# Fitting a nanobody to the strands and helices of a HicB-like domain

How can one binder cover an exposed aromatic patch while satisfying the polar groups around it? The target, a HicB-like antitoxin domain-containing protein, poses this problem: its strands display tryptophan and phenylalanine beside serine and glutamine, and a neighbouring helix mixes small alanines with glutamates. None of these binders has been made or tested; their structures and binding effects are all predicted.

Target sequence: MEYTAILHPAEEGGYWAEVPALPGCFSQGENIEQTLANVREAIEAHLEGLKQEGREFPAEGGLVFAKVEITSP

Starting nanobody (VHH): QVQLVESGGALVQPGGSLRLSCAASGFFISINTTRWYRQAPGKEREWVAGILSALGITSYEDSVEGRFTISRDDARNTVYLQMNSLKPEDTAVYYCAADIRLLDGRLYNYWGQGTQVTVSS

Structure prediction before any mutation:
């Protein structure tokens, strides 16, 4: 089972991550590898909380990332 | 021992403001991620805003960005949600939540009991 994580560079260094299918599921780290490990733990905690409440795991909807070419001004 | 207690919910008119508080005990908000969620009648609970501990990064759901501000006071171990320009669709029970690492090394998701915000004429 996989969820998409979006990692953002932090202004003071390192990264923070968000998980589109799990709004409010965040994590942070000093580098990409640490941030991914931390967000995995945050996802697991979020899902365990849902399981204990008897709620279903959210399905990740389709995500499309695209570059749009523009005409130079 | 881990406890989150929300307060500050009230009845306000559209366009008004409220400040919610989330007092934490049994852990430090300065090293944990804390979040606000809300649940309107007949709807699923939705995320509103979050503050990431070590970096102090704040993030907001699109419909509240520019109107709501999350902040923290580490000395009081309290997270705040300043809500401005309130609309009827902001009516909900607002919950505070945090991810806490316990002594078994695992990360657990904790929730407060909620505070009612009603925006009505």
């Amino acid at each position: 089972m996989e969820y998409t994580a979006i990692l953002h560079p932090a202004e003071e260094g390192g990264y923070w991550a968000e998980v589109p299918a799990l709004p409010g599921c965040f994590s942070q780290g000093e580098n990409i590898e640490q941030t991914l490990a931390n967000v995995r733990e945050a996802i697991e905690a979020h899902l365990e909380g849902l399981k204990q409440e008897g709620r279903e795991f959210p399905a990740e909807g389709g995500l499309v990332f695209a570059k749009v070419e523009i005409t130079s001004p | 021992q881990v406890q989150l207690v929300e307060s500050g919910g009230a009845l306000v008119q559209p366009g008004g403001s409220l400040r919610l508080s989330c007092a934490a005990s049994g852990f430090f908000i300065s090293i944990n991620t804390t979040r606000w969620y809300r649940q309107a009648p007949g709807k699923e609970r939705e995320w509103v805003a979050g503050i990431l501990s070590a970096l102090g990064i704040t993030s907001y759901e699109d419909s509240v960005e520019g109107r709501f501000t999350i902040s923290r006071d580490d000395a009081r171990n309290t997270v705040y949600l300043q809500m401005n320009s309130l609309k009827p669709e902001d009516t909900a029970v607002y919950y505070c939540a945090a991810d806490i690492r316990l002594l078994d090394g695992r990360l657990y998701n904790y929730w407060g009991q909620g505070t009612q915000v009603t925006v009505s004429s």

Numbering runs sequentially along each chain, without an antibody scheme. Each round makes substitutions in the binder's recognition loops, CDR1 to CDR3, and compares the result with the incumbent, the best design so far.

## The helix face and the neighbouring strands

Binder D99, in CDR3, only grazes target A42. Does D99→L improve recognition of the target? No, predicted recognition is about the same, and the starting design stays. Leucine rests against A42, but binder L107 loses that contact and binder R35 loses its hydrogen bond to the target's G24 backbone. Gain and loss may cancel.

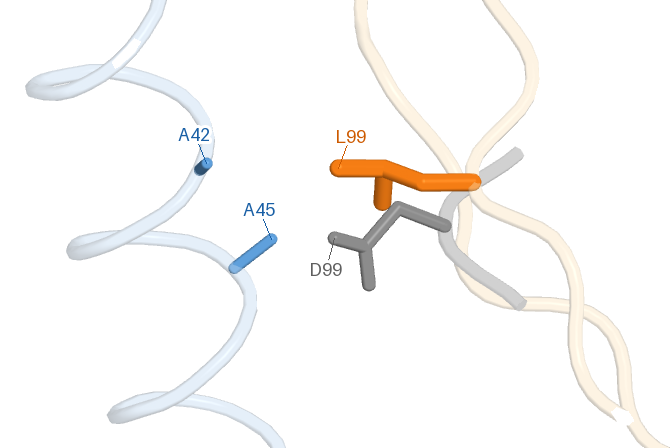
D99→L beside target A42 and A45, with the old side chain gray, the new one orange and target residues blue. The close-ups each come from a single predicted structure, whose polar contacts are dashed; a bond that most other predictions lack is treated as absent in the text.

Binder N32 in CDR1 and I100 in CDR3 have no steady target contact, while A54 in CDR2 brushes target Q28. Are N32→D, A54→R and I100→V tolerated without loss of affinity? Yes, and predicted affinity even improves greatly, making this the incumbent.

R54 lies against Q28, while D32 and V100 find no steady partner. Binder R35 and W111 reach target H46 and E53 respectively, and binder L107 gains a backbone hydrogen bond to target E41, although some other contacts lapse. The interface may settle better overall, but no single substitution can take the credit.

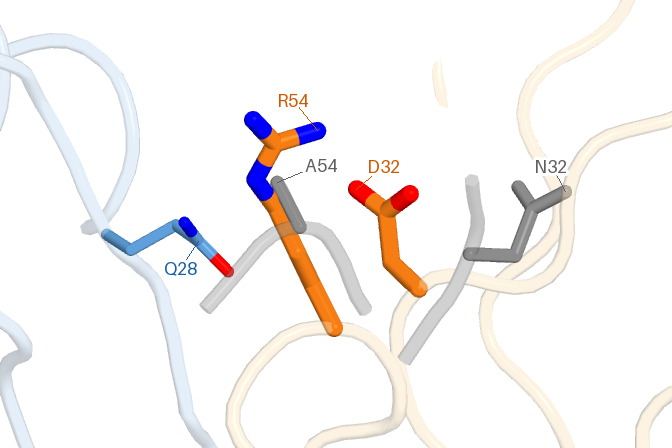
A54→R and N32→D with target Q28.

In CDR2, I51 skims target F26 and I57 leans on target W16; in CDR3, L107 meets target E41 and A42. Do I51→V, I57→V and L107→I do anything to binding at all? Yes, they weaken it in the model, so the incumbent stays. The valines keep similar contacts, and I107 trades A42 for target N38. Despite new polar contacts elsewhere, binder R35, R54 and W111 lose the packing they had just gained, which may explain the decline.

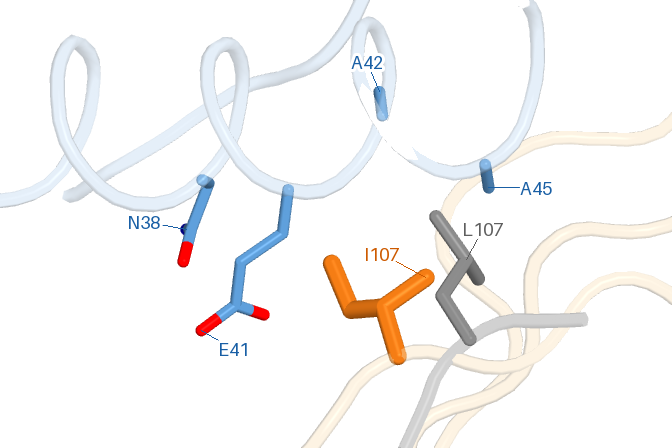
L107→I with target N38, E41, A42 and A45.

Binder G50, in CDR2, sits just within reach of target F26. How does binding fare with G50→W, joined by I57→F at the contact with target W16 and L107→M at target E41 and A42? Predicted binding is severely impaired, and the set is dropped. No reliable bound arrangement emerges. Tryptophan may be too large for a glycine's space, but there are no contacts to confirm this.

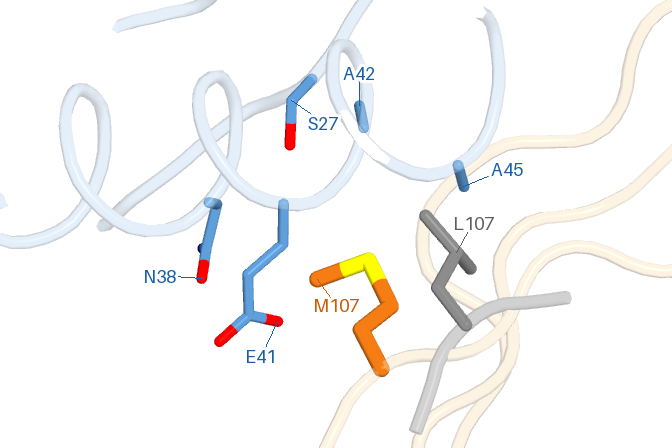
L107→M with target N38, E41, A42 and A45.

Binder R54 rests on target Q28, I57 on target W16, and D99 lightly on target A42. Do R54→L, I57→F and D99→Q improve recognition? No, modelled recognition worsens sharply, and the incumbent holds. L54 and F57 keep the same partners, while Q99 hydrogen-bonds to the A42 backbone and meets target A45. Binder L107 loses its backbone bond to target E41, and packing at target H46 and E53 lapses, perhaps outweighing the gains.

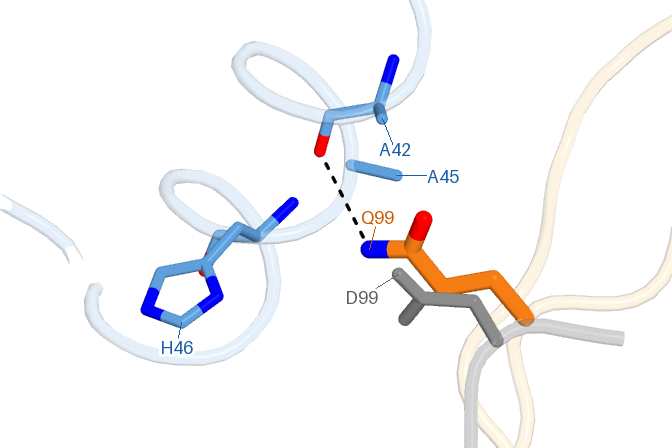
D99→Q with target A42, A45 and H46.

Binder N109, in CDR3, lightly touches target A45 and G49. Is N109→D tolerated without loss of affinity? No, predicted affinity falls, and the substitution is set aside. D109 sits more closely against A45, but binder R35, R54 and W111 lose contacts as W47 and L52 gain others. In this design, the cost may lie in that rearrangement.

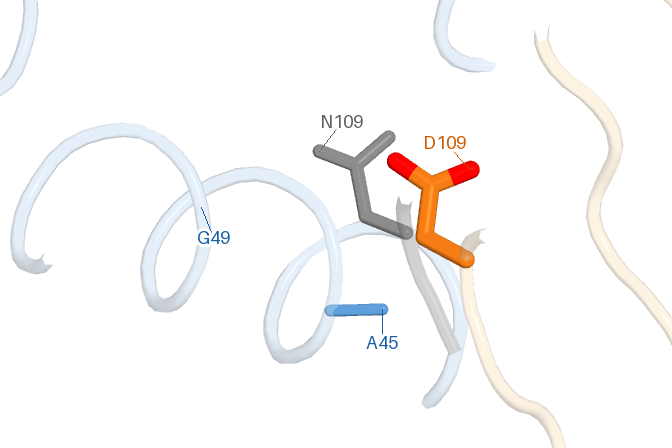
N109→D with target A45 and G49.

The incumbent, carrying D32, R54 and V100, still has D99 grazing target A42. Does D99→L do anything to binding here? Yes, it strengthens predicted binding and is carried forward.

Leucine again meets A42, but now the binder shifts. Its D32 hydrogen-bonds to target S27 and, through its backbone, to target Q28, while its R35 and R54 give up packing contacts. A nonpolar side chain plausibly suits alanine's methyl group better than a carboxylate does. Yet the same substitution is neutral in the starting design, so the benefit seems to depend on the surrounding residues.

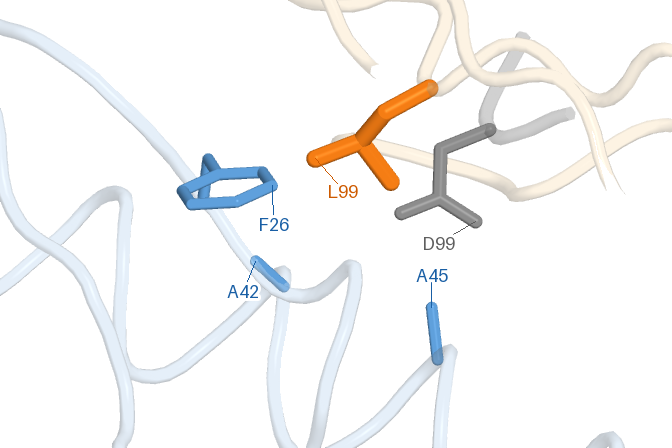
D99→L with target F26, A42 and A45.

## CDR1 and CDR2 along the strands

Binder R54 now hydrogen-bonds to the target's G29 backbone. Binder L55 covers target A10, W16 and Q28, with a backbone bond to Q28, and L107 lies along target N38 and E41. What becomes of binding with R54→K, L55→G and L107→W? It is predicted to be greatly impaired, so the incumbent remains.

K54 reaches target A10, G13 and Q28, and W107 retains N38 and a backbone bond to E41, but G55 merely brushes target E12. Losing leucine's nonpolar cover is a likely cost, though this round does not isolate it.

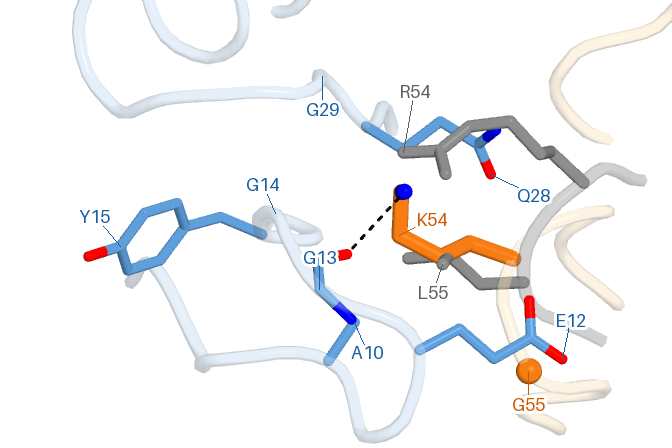
R54→K and L55→G with target A10, E12, G13, Q28 and G29.

Binder F28, in CDR1, has no lasting contact with the target. Does F28→I improve recognition? No, computed recognition is essentially unaffected, and F28 stays. Isoleucine also finds no partner, as might be expected outside the interface, and binder S59 slips off target F26 at no evident cost.

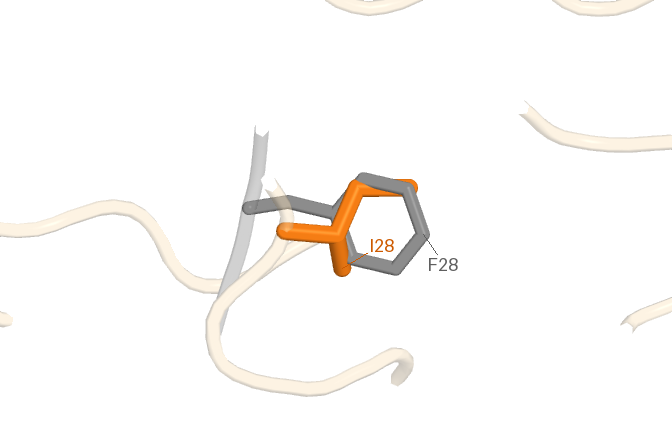
F28→I, with no target residue close enough to draw.

Binder D32 bonds to target S27 and Q28, L55 covers target A10, W16 and Q28, and D104 in CDR3 has no steady partner. Are D32→L, L55→N and D104→G tolerated? No, expected affinity drops steeply, and none is kept. The model cannot place this binder with confidence. Putting a nonpolar group at a hydrogen-bonding site and a polar one over a nonpolar patch could both contribute.

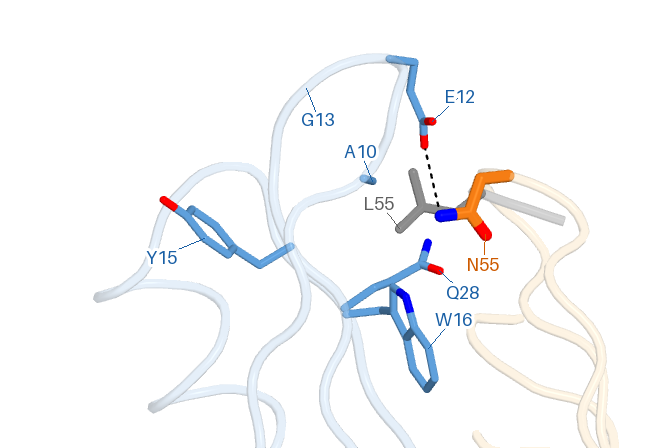
L55→N with target A10, W16 and Q28.

Binder L52, in CDR2, nestles against target W16, S27 and Q28. Does L52→T do anything to binding at all? Not really: it is predicted to be neutral, and leucine stays. Threonine touches target F26 and Q28 and hydrogen-bonds to the latter, while binder R101 gains a salt bridge to target E41. These polar contacts may offset the lost packing.

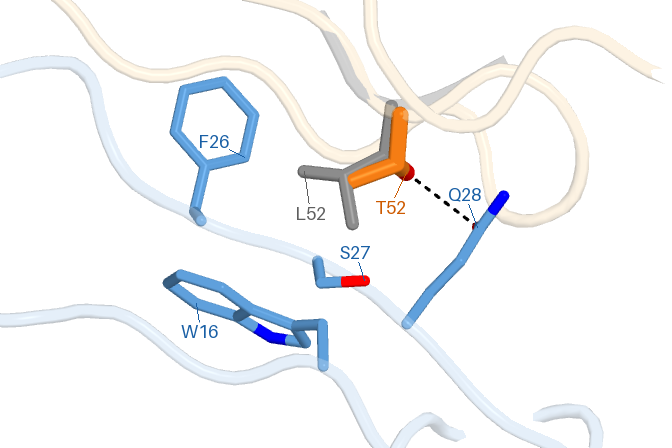
L52→T with target W16, F26, S27 and Q28.

Binder T33, in CDR1, rests on target F26; R54 bonds to target G29, and L55 spans target A10, W16 and Q28. How does binding fare with T33→V, R54→K and L55→N? Modelled binding is impaired, and the incumbent stands. V33 keeps F26 and K54 forms a salt bridge with target E30, but N55 makes only glancing contacts. The new charge pair apparently cannot make up for what is lost.

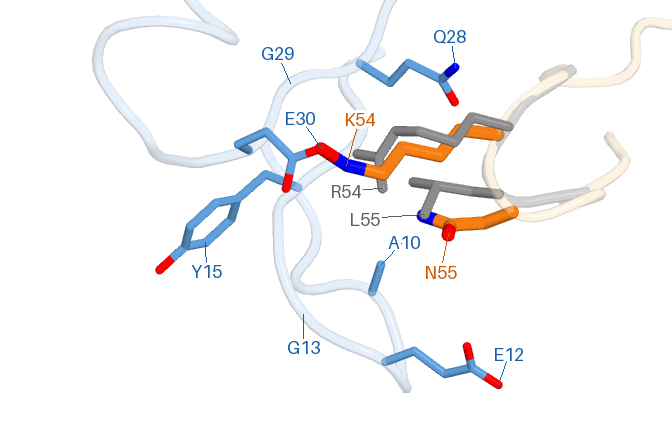
L55→N and R54→K with target A10, G13, Q28, G29 and E30.

Binder L52, L55 and I57 all press against target W16, and both leucines also meet target Q28. Do L52→T, L55→S and I57→T improve recognition? No, predicted recognition worsens, and all are discarded. T57 keeps W16, T52 scarcely reaches it, and S55 instead makes a backbone bond to target E12. Since L52→T alone is neutral, the cost probably comes from the other substitutions or from thinning the whole nonpolar cluster at once.

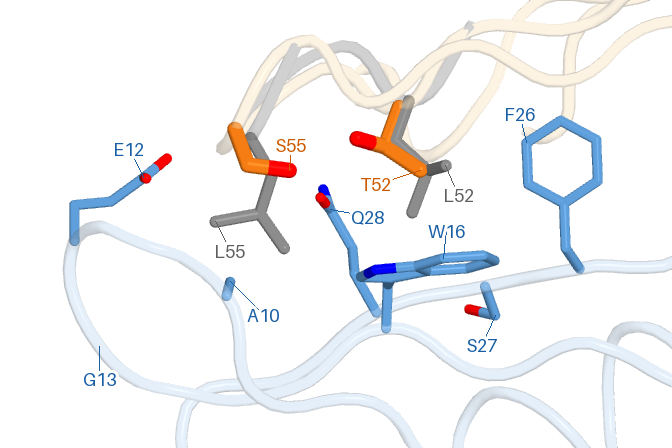
L55→S and L52→T with target A10, E12, W16 and Q28.

## CDR3 at the helix and CDR1 at the strand

Binder D32 bonds to target S27 and Q28, L99 meets target A42, and L107 lies along target N38 and E41. Are D32→E, L99→F and L107→V tolerated? No, computed affinity is lower, and the incumbent holds. F99 spreads across target C25, A42, A45 and H46, but E32 loses the hydrogen bonds and V107 loses N38. Glutamate keeps aspartate's charge, yet its extra carbon may spoil the geometry.

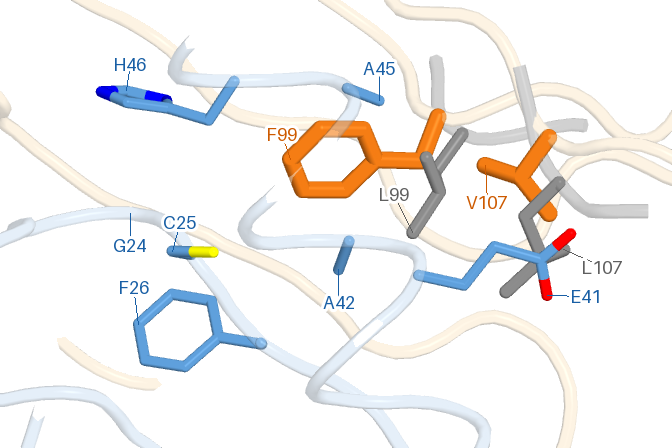
L99→F and L107→V with target C25, E41, A42, A45 and H46.

Binder R106 skims target E41, next to L107 on the helix, while D32 holds target S27 and Q28. Do D32→Y, R106→N and L107→K affect binding? Yes, they are predicted to weaken it greatly, and are not retained. Without a dependable model of the complex the cause is uncertain, though bulky tyrosine seems unlikely to reproduce aspartate's bond to S27.

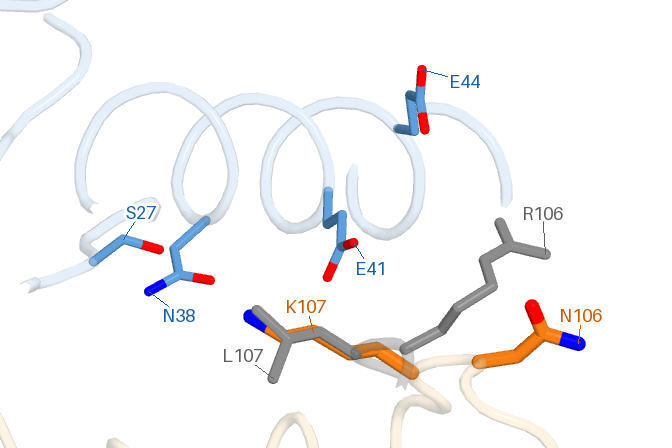
L107→K and R106→N with target S27, N38, E41 and E44.

Binder L102 and L103, in CDR3, make no steady target contact, and N109 grazes target A45. What becomes of binding with L102→R, L103→R and N109→D? Predicted binding improves, giving a new incumbent.

D109 settles against A45, and binder R45 gains a backbone hydrogen bond to target R55. Neither arginine finds a steady partner, so contacts explain little, though positive charge might suit this acidic target at a distance. N109→D alone is unfavorable in an earlier incumbent, and either the arginines or the arrival of L99 could account for the difference.

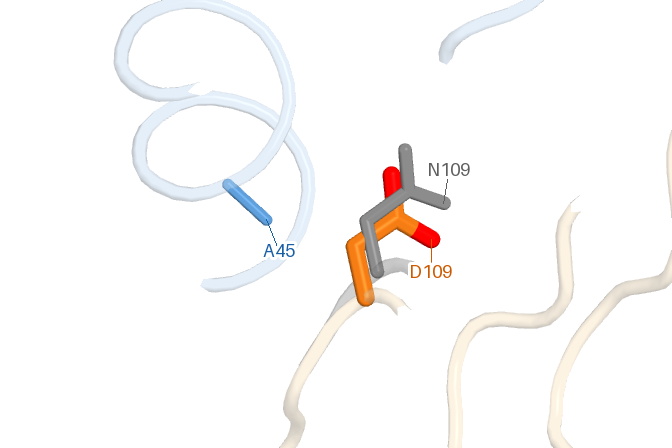
N109→D with target A45.

## The whole interface

This incumbent is the best design overall and is predicted to bind far better than the start. It carries N32→D, A54→R, D99→L, I100→V, L102→R, L103→R and N109→D.

Final sequence: QVQLVESGGALVQPGGSLRLSCAASGFFISIDTTRWYRQAPGKEREWVAGILSRLGITSYEDSVEGRFTISRDDARNTVYLQMNSLKPEDTAVYYCAALVRRRDGRLYDYWGQGTQVTVSS

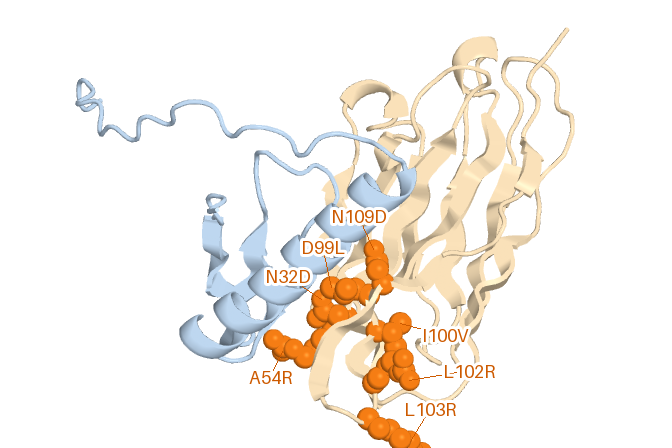
The final complex, with the target pale blue, the binder pale orange and side chains that differ from the start as orange spheres.

On the strands, the predictions favor nonpolar cover bordered by hydrogen bonds. Binder L52, L55 and I57 gather around target W16, with threonine an acceptable alternative at 52, while binder T33, W47 and S59 cover target F26. A short aspartate at binder position 32 bonds to target S27, and arginine at 54 reaches the target's G29 backbone.

On the helix, they favor leucine at binder position 107 against target N38 and E41 and, given suitable surroundings, leucine at 99 against target A42. Binder R101 bonds to target N38, and D109 meets target A45, though its own value is uncertain. In the binder's framework, E44 and R45 supply opposite charges to target R55 and E53 respectively.

The predictions disfavor designs that put a small or polar residue at binder position 55, replace D32 with something larger, or exchange I57 or L107. These warnings all come from grouped substitutions, so they mark risks without assigning individual blame. Positions 99 and 109 add a further lesson: a substitution set aside in one design can be worth trying again once other residues have changed.